# A nanobody interface on a Rhodobacterales Tat signal-sequence domain protein

The target is a Tat pathway signal sequence domain protein from Rhodobacterales, and the binder is a nanobody. The site poses a mixed chemical problem. Its strands offer a greasy surface of valine and leucine, but acidic side chains sit among and beside them, and a short helical stretch borders the strands. A binder has to cover the greasy part while giving the acids suitable partners.

Structures and outcomes alike were computed, not measured; they are likely but unverified predictions from a structural model.

Residues are numbered sequentially along each chain as shown.

Target sequence: MRAFLTATLIAALPLGVAAQEAPRPLIIELNRIVPLEGACRLTFMAQNNMDVDVAQIVFETVLFTTQGGVERLTLFDMGTLPTARPRVREFDMPGLACEDLGRVLFNGVDTCTGDGLDATMCEGALSPVSRVDSVEVIG

Starting nanobody: EVQLVESGGGLVQAGESLRLSCAASGSISSFHLLGWYRQPPGKQREGVAAILGSGTILYAESVKGRFAISKANAKNTVYLQMNSLRPEDTAVYYCKVSESGGSYWGQGTQVTVSS

Here is the predicted structure of the unmutated complex.
């Protein structure tokens, strides 16, 4: 008795299923805010989990008040971010009361340099994080 | 690739107005930010006014109610109307266009406001 097993060849079609997003490797964390006389100090921790050192990165940044209004437009120059080595950067915002800060938006990457890097790659790699419960960080 | 050329700067007296123009070599209908920054003497470059890709308009607190940003897409031009000028508005004014993958800066135009 010959049983013909019809092997249905299921061609693995490249499905139109959206690929799952990998965790973004350039972590920029607002770590703390400190009231100063006449200013608010923002402390960021940067963790570059990419495979390439960042020679310089500058963020086009917008600050918002707790009431959702724009407070200012600024540039945050994070400088050099070696792979897997955390860096801390502080920015003093004159005329900002820390209790009035509600949100930090990284609106884009102004500059990003490194071997094989450009601003598009750095934008796509950005993972904004906040450890400050009163301040949202987005980008 | 977008090239930006500012014009309309000059010397004016306090209380007067100026209108800055920024001519772009390419379309400005798709962007993350269209805006104006300035660099006062001996200070870092600071944001003045911007239009975000969402249409949201931003102003520095020091210029709110005095300055107005606008654009004309058909002319690929961004404008800054500066009213009630003060000596502290003295700076080199730069136009910026940001899009996915980077930003473009103009060469700057000097604005000097005498008291």
């Amino acid at each position: 008795m010959r049983a013909f097993l019809t092997a249905t060849l299921i061609a693995a079609l490249p499905l139109g299923v959206a690929a799952q997003e990998a965790p973004r490797p350039l972590i920029i964390e607002l770590n703390r805010i400190v009231p100063l006389e006449g200013a608010c100090r923002l402390t960021f921790m940067a963790q570059n989990n990419m495979d390439v050192d960042v020679a310089q990165i500058v963020f086009e940044t917008v600050l918002f008040t707790t009431q959702g209004g724009v407070e200012r437009l600024t540039l945050f120059d994070m400088g050099t971010l070696p792979t897997a080595r955390p860096r801390v950067r502080e920015f003093d915002m004159p005329g900002l009361a820390c209790e009035d800060l509600g949100r930090v938006l990284f609106n884009g990457v102004d500059t990003c340099t490194g071997d094989g890097l450009d601003a598009t790659m750095c934008e796509g790699a950005l993972s904004p994080v906040s450890r400050v419960d009163s301040v949202e960080v987005i980008g | 690739e977008v090239q930006l050329v500012e014009s309309g700067g000059g010397l004016v007296q306090a209380g007067e107005s100026l209108r800055l123009s920024c001519a772009a070599s390419g379309s400005i209908s798709s962007f993350h930010l269209l805006g104006w920054y300035r660099q006062p003497p001996g200070k870092q470059r600071e944001g003045v006014a911007a239009i975000l890709g969402s249409g949201t308009i931003l102003y520095a607190e020091s210029v709110k109610g005095r300055f107005a940003i606008s654009k004309a897409n058909a002319k690929n031009t961004v404008y800054l109307q500066m009213n009630s000028l003060r000596p502290e508005d003295t700076a080199v004014y730069y136009c910026k266009v940001s899009e996915s993958g980077g930003s473009y800066w103009g060469q700057g135009t000097q604005v000097t406001v005498s008291s």

In the starting design, the binder's Leu33, Tyr37, Leu58 and Trp105 covered the greasy strands, chiefly the target's Val62, Val70, Leu73 and Leu75. Lys96 formed salt bridges with the target's Glu60 and Asp110. Several small CDR3 residues supplied hydrogen bonds. Below, "the template" means the best design so far, at first this starting design.

## CDR3 beside the helix and Asp110

The first trial placed glutamate in place of Gly101, in CDR3. The glycine's backbone had hydrogen-bonded to the target's Thr120. In the glutamate variant, the binder's hold on the target was predicted to be weaker, and the template stayed as it was. The model gave no reliable placement for the new side chain. Glutamate is much larger than glycine, which probably suited this close contact poorly.

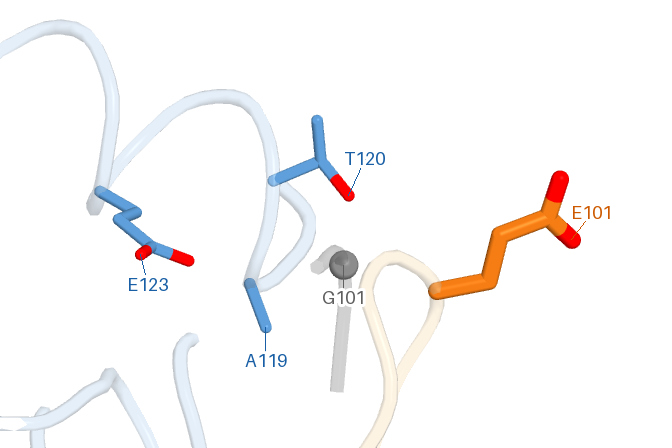
Close-up of glutamate in place of Gly101, with the old residue in gray, the new one in orange and the target's Ala119, Thr120 and Glu123 in blue. The close-ups each come from a single predicted structure, whose polar contacts are dashed; the text counts only contacts that most of the models share.

The next trial put threonine in place of Ser103, a CDR3 residue whose side chain hydrogen-bonded to both the backbone and the side chain of the target's Asp110. The target was predicted to associate less readily with this variant than with the template, which was kept. Threonine's position was uncertain. It retains a hydroxyl, so its extra bulk is the likelier problem.

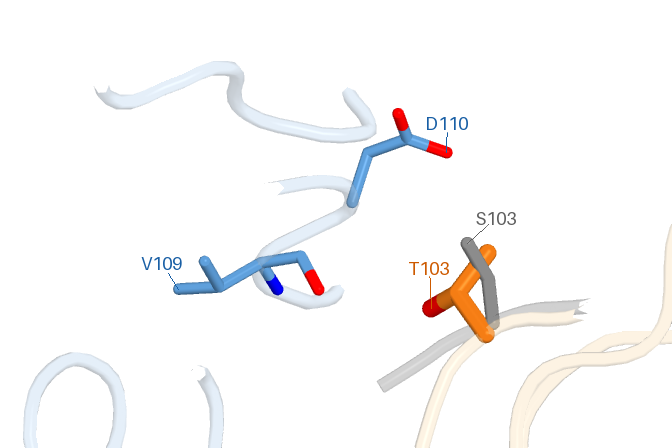
Close-up of threonine in place of Ser103, laid onto the earlier design's pose, with the target's Val109 and Asp110.

Glutamine then replaced Gly102, which had made only marginal contact with the target's Val109 and Ala119. As for this mutation, the binder was predicted to end up binding worse, and the template did not change. No dependable contacts could be assigned to the glutamine. A long side chain may simply have been too large here.

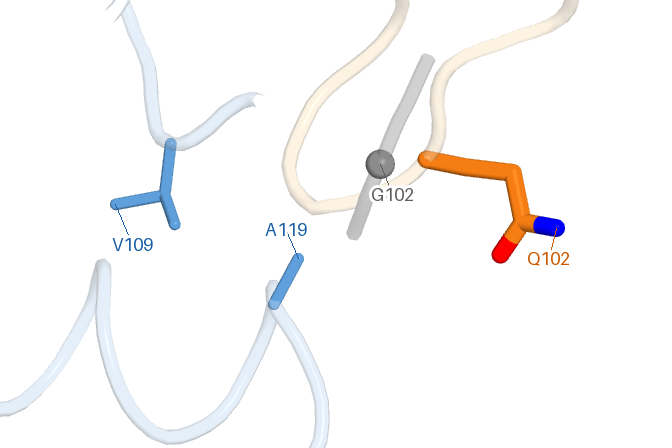
Close-up of glutamine in place of Gly102, with the target's Val109 and Ala119.

The following trial returned to Ser103, still hydrogen-bonded to Asp110, and introduced leucine. Following this mutation, predicted binding to the target was reduced, and serine remained in the template. The leucine could not be placed with confidence. It is bulkier than serine and cannot replace its side-chain hydrogen bonds, so both size and polarity plausibly counted against it.

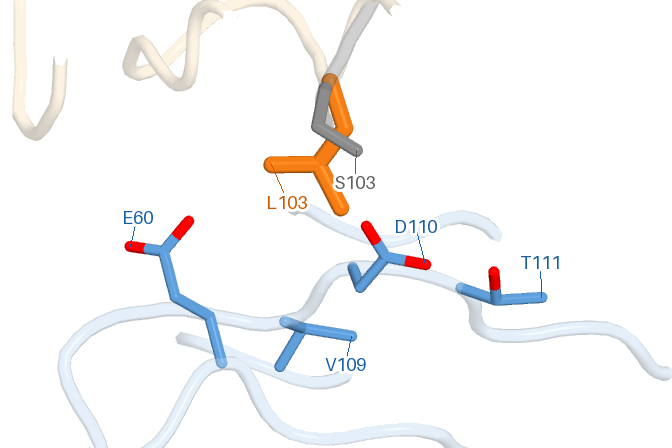
Close-up of leucine in place of Ser103, laid onto the earlier design's pose, with the target's Glu60, Val109, Asp110 and Thr111.

## CDR2 and the neighboring CDR3 residues

Methionine in place of Leu52 was a mutation in CDR2, where the leucine lightly brushed the target's Asn107. The interface with the target after this change was predicted to be plausibly more stable, and Met52 was carried forward in the template. Methionine made the same slight contact with Asn107, so the contacts do not explain the gain.

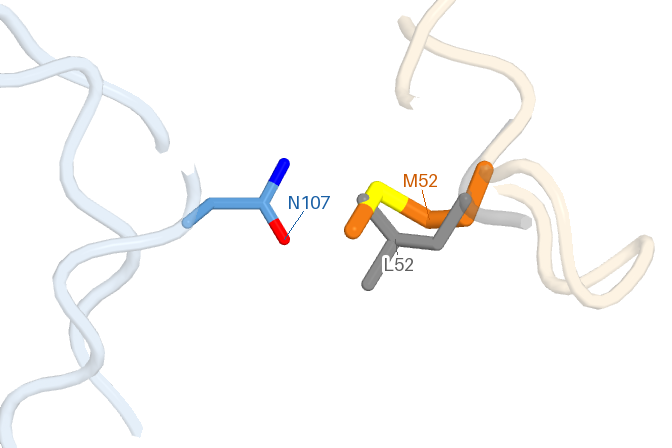
Close-up of methionine in place of Leu52, with the target's Asn107.

Glutamine in place of Glu99 came next. This CDR3 glutamate had no lasting contact with the target. Per the model, the mutation probably did not alter affinity for the target, and Glu99 stayed in the template. Glutamine came only marginally into contact with the target's Glu123. Removing a negative charge near that acid might have eased repulsion, but any such effect was too small to register.

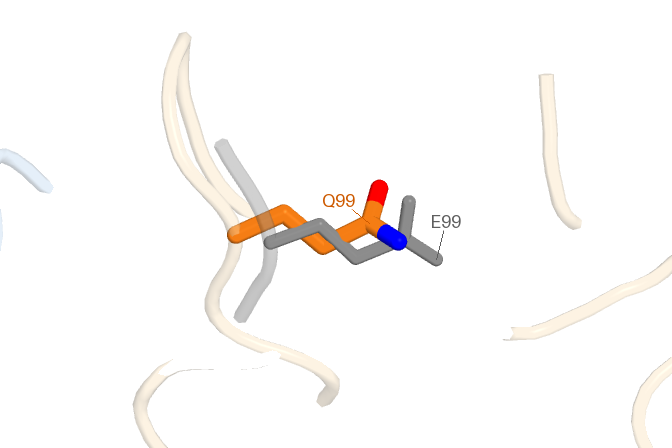
Close-up of glutamine in place of Glu99, with no target residue near enough to be drawn.

The next trial combined two mutations: threonine in place of Ala50 in CDR2, and lysine in place of Ser103 in CDR3. Ala50 had made slight contact with the target's Leu73, while Ser103 hydrogen-bonded to and packed against Asp110. In the double variant, the binder's hold on the target was predicted to be much weaker, so neither mutation was kept. Neither new side chain had a reliable placement. Lysine's positive charge might seem suited to Asp110, but it is far larger than serine. The trial cannot divide the loss between the two positions.

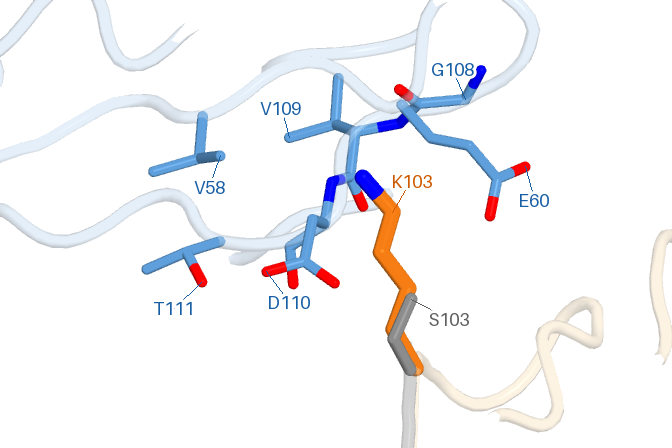
Close-up of lysine in place of Ser103, laid onto the earlier design's pose, with the target's Val58, Glu60, Gly108, Val109, Asp110 and Thr111.

## CDR1 and CDR2 near Asn107 and Glu123

Two more mutations were made together: arginine in place of His32 in CDR1, and serine in place of Gly53 in CDR2. Neither original residue had a steady contact with the target. The target was predicted to associate far more readily with this variant than with the template, and both Arg32 and Ser53 were carried forward. Arg32 now formed a salt bridge with the target's Glu123, packed against Asn107 and Gly108, and hydrogen-bonded to the backbone of Asn107. Ser53 still touched nothing steadily. The new pairing of opposite charges is a likely contributor, though this trial alone did not separate the two mutations.

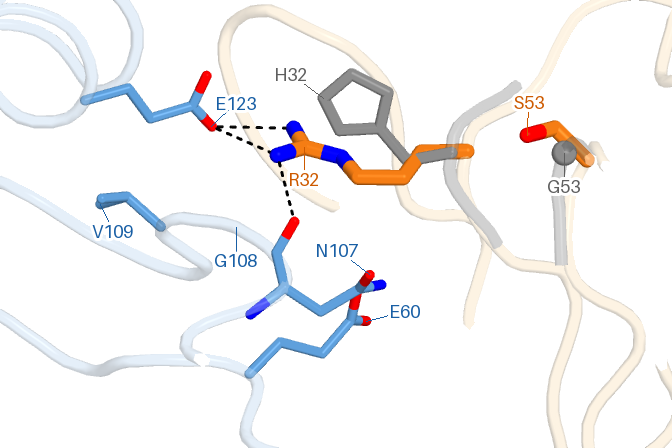
Close-up of arginine in place of His32 and serine in place of Gly53, with the target's Glu60, Asn107, Gly108, Val109 and Glu123.

Phenylalanine was then placed at Ser98, in CDR3, where the serine had hydrogen-bonded to the target's Glu60. As for this mutation, the binder was predicted to end up binding much worse, and Ser98 was retained. Phe98 packed against Glu60, Gly108 and Val109, and Tyr37 gained a hydrogen bond to Glu60, but Arg32 lost its packing on Asn107 and Gly108. The bulky ring probably cost more by crowding its surroundings than its own packing returned.

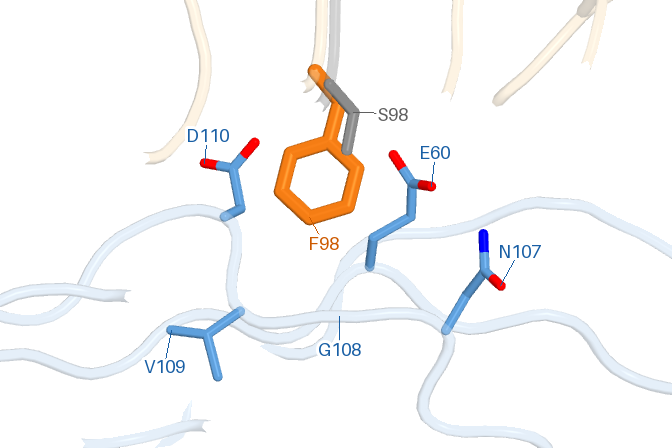
Close-up of phenylalanine in place of Ser98, with the target's Glu60, Asn107, Gly108, Val109 and Asp110.

A trial at position 32 put glycine in place of Arg32, which held the salt bridge to Glu123 and the contacts with Asn107 and Gly108. Following this mutation, predicted binding to the target was greatly reduced, and Arg32 stayed. Gly32 made no steady contact. Gly101 gained a backbone hydrogen bond to Glu123, while Ser103 lost its packing on Asp110. Loss of the arginine's charge and reach is the likely main cause, which supports a real role for Arg32 in the template.

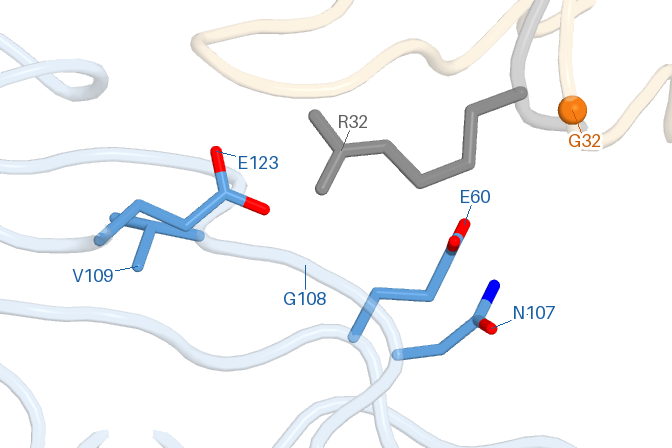
Close-up of glycine in place of Arg32, with the target's Glu60, Asn107, Gly108, Val109 and Glu123.

Aspartate in place of Ser54 was another CDR2 mutation, at a residue without a steady target contact. The interface with the target was predicted to be plausibly more stable afterward, and Asp54 joined the template. The aspartate made no steady contact either, so the contacts leave this improvement unexplained.

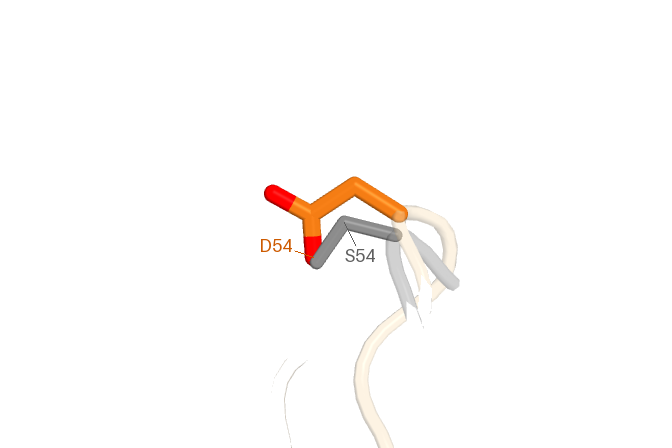
Close-up of aspartate in place of Ser54, with no target residue near enough to be drawn.

## The flexible center of CDR3

Alanine was introduced in place of Gly102, which had only slight contact with the target's Val109, Asp110 and Ala119. Per the model, this probably did not alter affinity for the target, and glycine was kept. Those slight contacts disappeared, while Leu58 packed on Leu73 and Gly101 gained a backbone hydrogen bond to Glu123. Alanine is small, which may be why it was tolerated where glutamine was not.

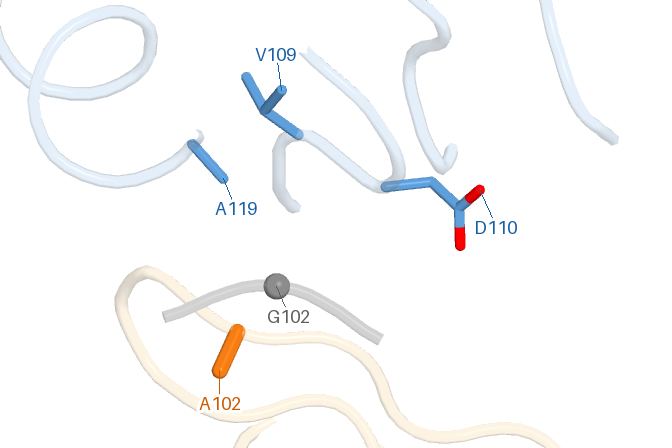
Close-up of alanine in place of Gly102, with the target's Val109, Asp110 and Ala119.

The next trial paired glycine in place of Ser30, in CDR1, with glutamine in place of Glu99, in CDR3. Neither original side chain had a steady contact with the target. In the double variant, the binder's hold on the target was predicted to be essentially unchanged, and the template kept both original residues. Gly30 touched nothing steadily, Gln99 made marginal contact with Glu123, and Leu58 gained packing on Leu73. Both positions probably lie at the margin of the interface.

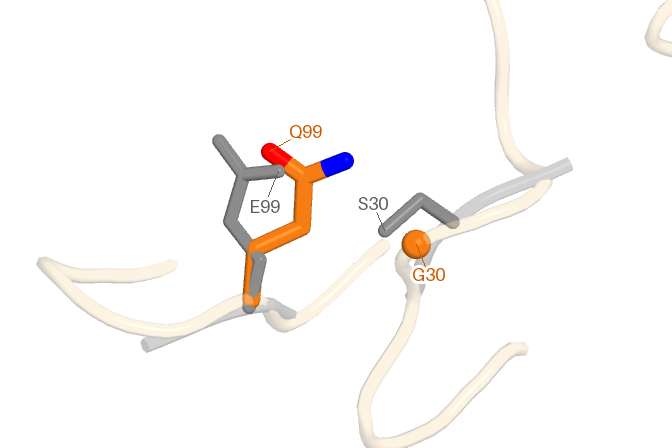
Close-up of glycine in place of Ser30 and glutamine in place of Glu99, with no target residue near enough to be drawn.

Proline in place of Ser100 was also a CDR3 mutation. In the current template, this serine's backbone hydrogen-bonded to the target's Thr120. The target was predicted to associate about as readily with the proline variant as with the template, which was left unchanged. Pro100 had no steady contact, suggesting that the lost hydrogen bond had contributed little.

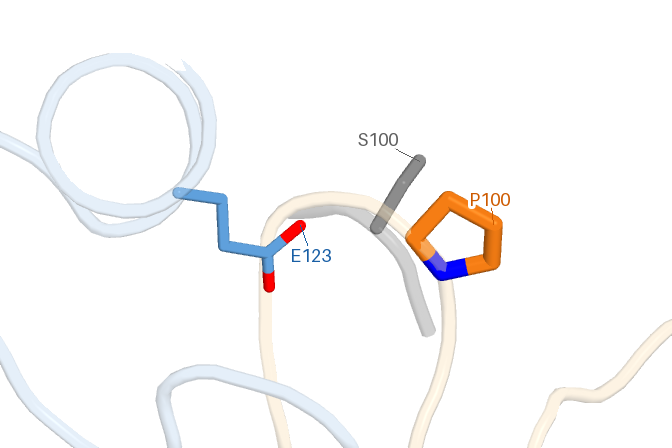
Close-up of proline in place of Ser100, with the target's Glu123.

## The Glu60 and Leu73 surface and its surroundings

Tyrosine was placed at Leu33, a CDR1 residue packed against the target's Glu60 and Leu73. As for this mutation, the binder was predicted to end up binding much worse, and Leu33 was retained. Tyr33 still packed on both residues, and Leu58 gained packing on Leu73. However, Arg32 lost its packing on Asn107 and Gly108, and Tyr37 lost its packing on Leu73. The larger, more polar side chain probably disturbed its neighbors.

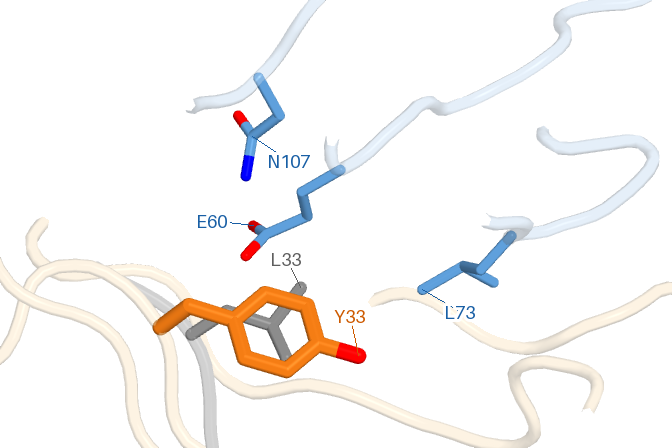
Close-up of tyrosine in place of Leu33, with the target's Glu60, Leu73 and Asn107.

Back in CDR3, leucine replaced Gly101, which had made slight contact with the target's Ala119 and Thr120. Following this mutation, predicted binding to the target was greatly reduced, so the glycine stayed. Leu101 only grazed Thr120. Tyr37 gained a hydrogen bond to Glu60, but Arg32 lost its packing on Gly108. As with glutamate, added bulk at this position is a plausible cause.

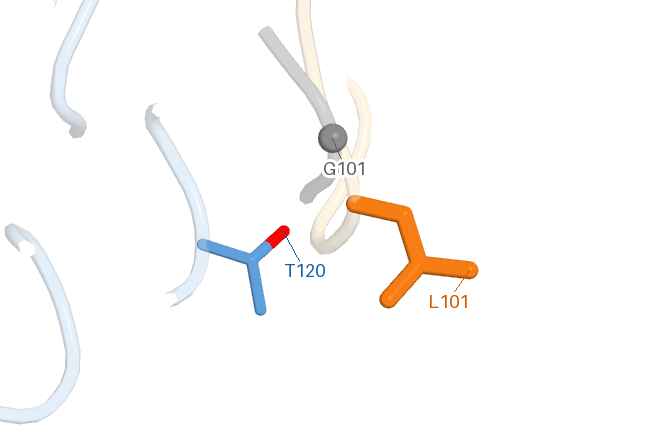
Close-up of leucine in place of Gly101, with the target's Thr120.

Lysine in place of Ser98 again altered the residue hydrogen-bonded to Glu60. The interface with the target was predicted to be plausibly far less stable, and Ser98 remained in the template. Lysine had no reliable placement. Its charge might have been expected to suit Glu60, so its much greater size is the more likely difficulty.

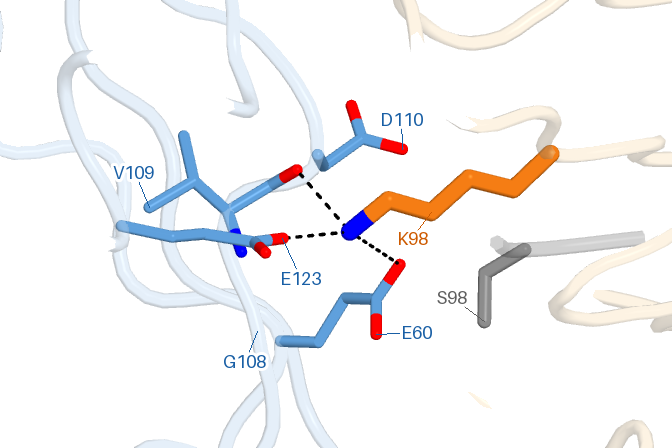
Close-up of lysine in place of Ser98, with the target's Glu60, Gly108, Val109, Asp110 and Glu123.

Threonine in place of Ser103 was then tried in the current template, where the serine hydrogen-bonded to and packed against Asp110. Per the model, it probably lowered affinity for the target, and serine was kept. Thr103 preserved both contacts and added a hydrogen bond to Asp110's backbone. The contacts therefore do not account for the loss, though threonine's extra bulk may matter.

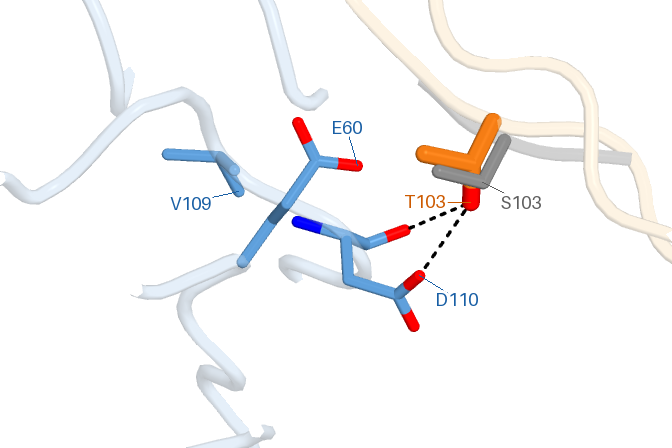
Close-up of threonine in place of Ser103, with the target's Glu60, Val109 and Asp110.

## The final interface and what this target wants

The overall best design was the template carrying Arg32, Met52, Ser53 and Asp54. It was predicted to bind far better than the starting design.

Final nanobody: EVQLVESGGGLVQAGESLRLSCAASGSISSFRLLGWYRQPPGKQREGVAAIMSDGTILYAESVKGRFAISKANAKNTVYLQMNSLRPEDTAVYYCKVSESGGSYWGQGTQVTVSS

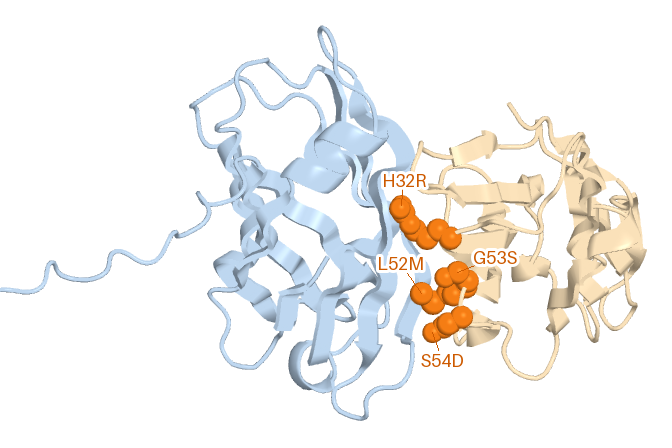
The whole final complex, with the target in pale blue, the binder in pale orange, and Arg32, Met52, Ser53 and Asp54 as orange spheres.

The predictions favor a binder that combines greasy coverage of the strands with well-placed polar contacts. Leu33, Tyr37, Leu58 and Trp105 cover the strand surface; of these, only Leu33 was varied, and tyrosine was a poor substitute. Lys96 reaches Glu60 and Asp110 with a fitting positive charge, although it was never varied. At position 32, arginine suits Glu123 and the neighboring Asn107 and Gly108, and glycine there was strongly disfavored.

CDR3 calls for small residues at its closest points. Serine is favored at 98 and 103, while glycine is favored at 101. Larger replacements at these positions were all predicted to do worse, even when their charge or greasiness looked suitable, though the lysine trial at 103 also changed Ala50. Position 102 accepts alanine but not glutamine. Positions 99 and 100 tolerated the changes tried, as did position 30 when changed alongside 99.

Met52 and Asp54 are worth keeping, though their contacts do not reveal why they helped. Ser53 arrived with Arg32, so its own contribution remains unknown. Overall, the predictions favor preserving the greasy contacts and Arg32, keeping CDR3 compact, and not assuming that a new charge or added contact will make up for a poor fit.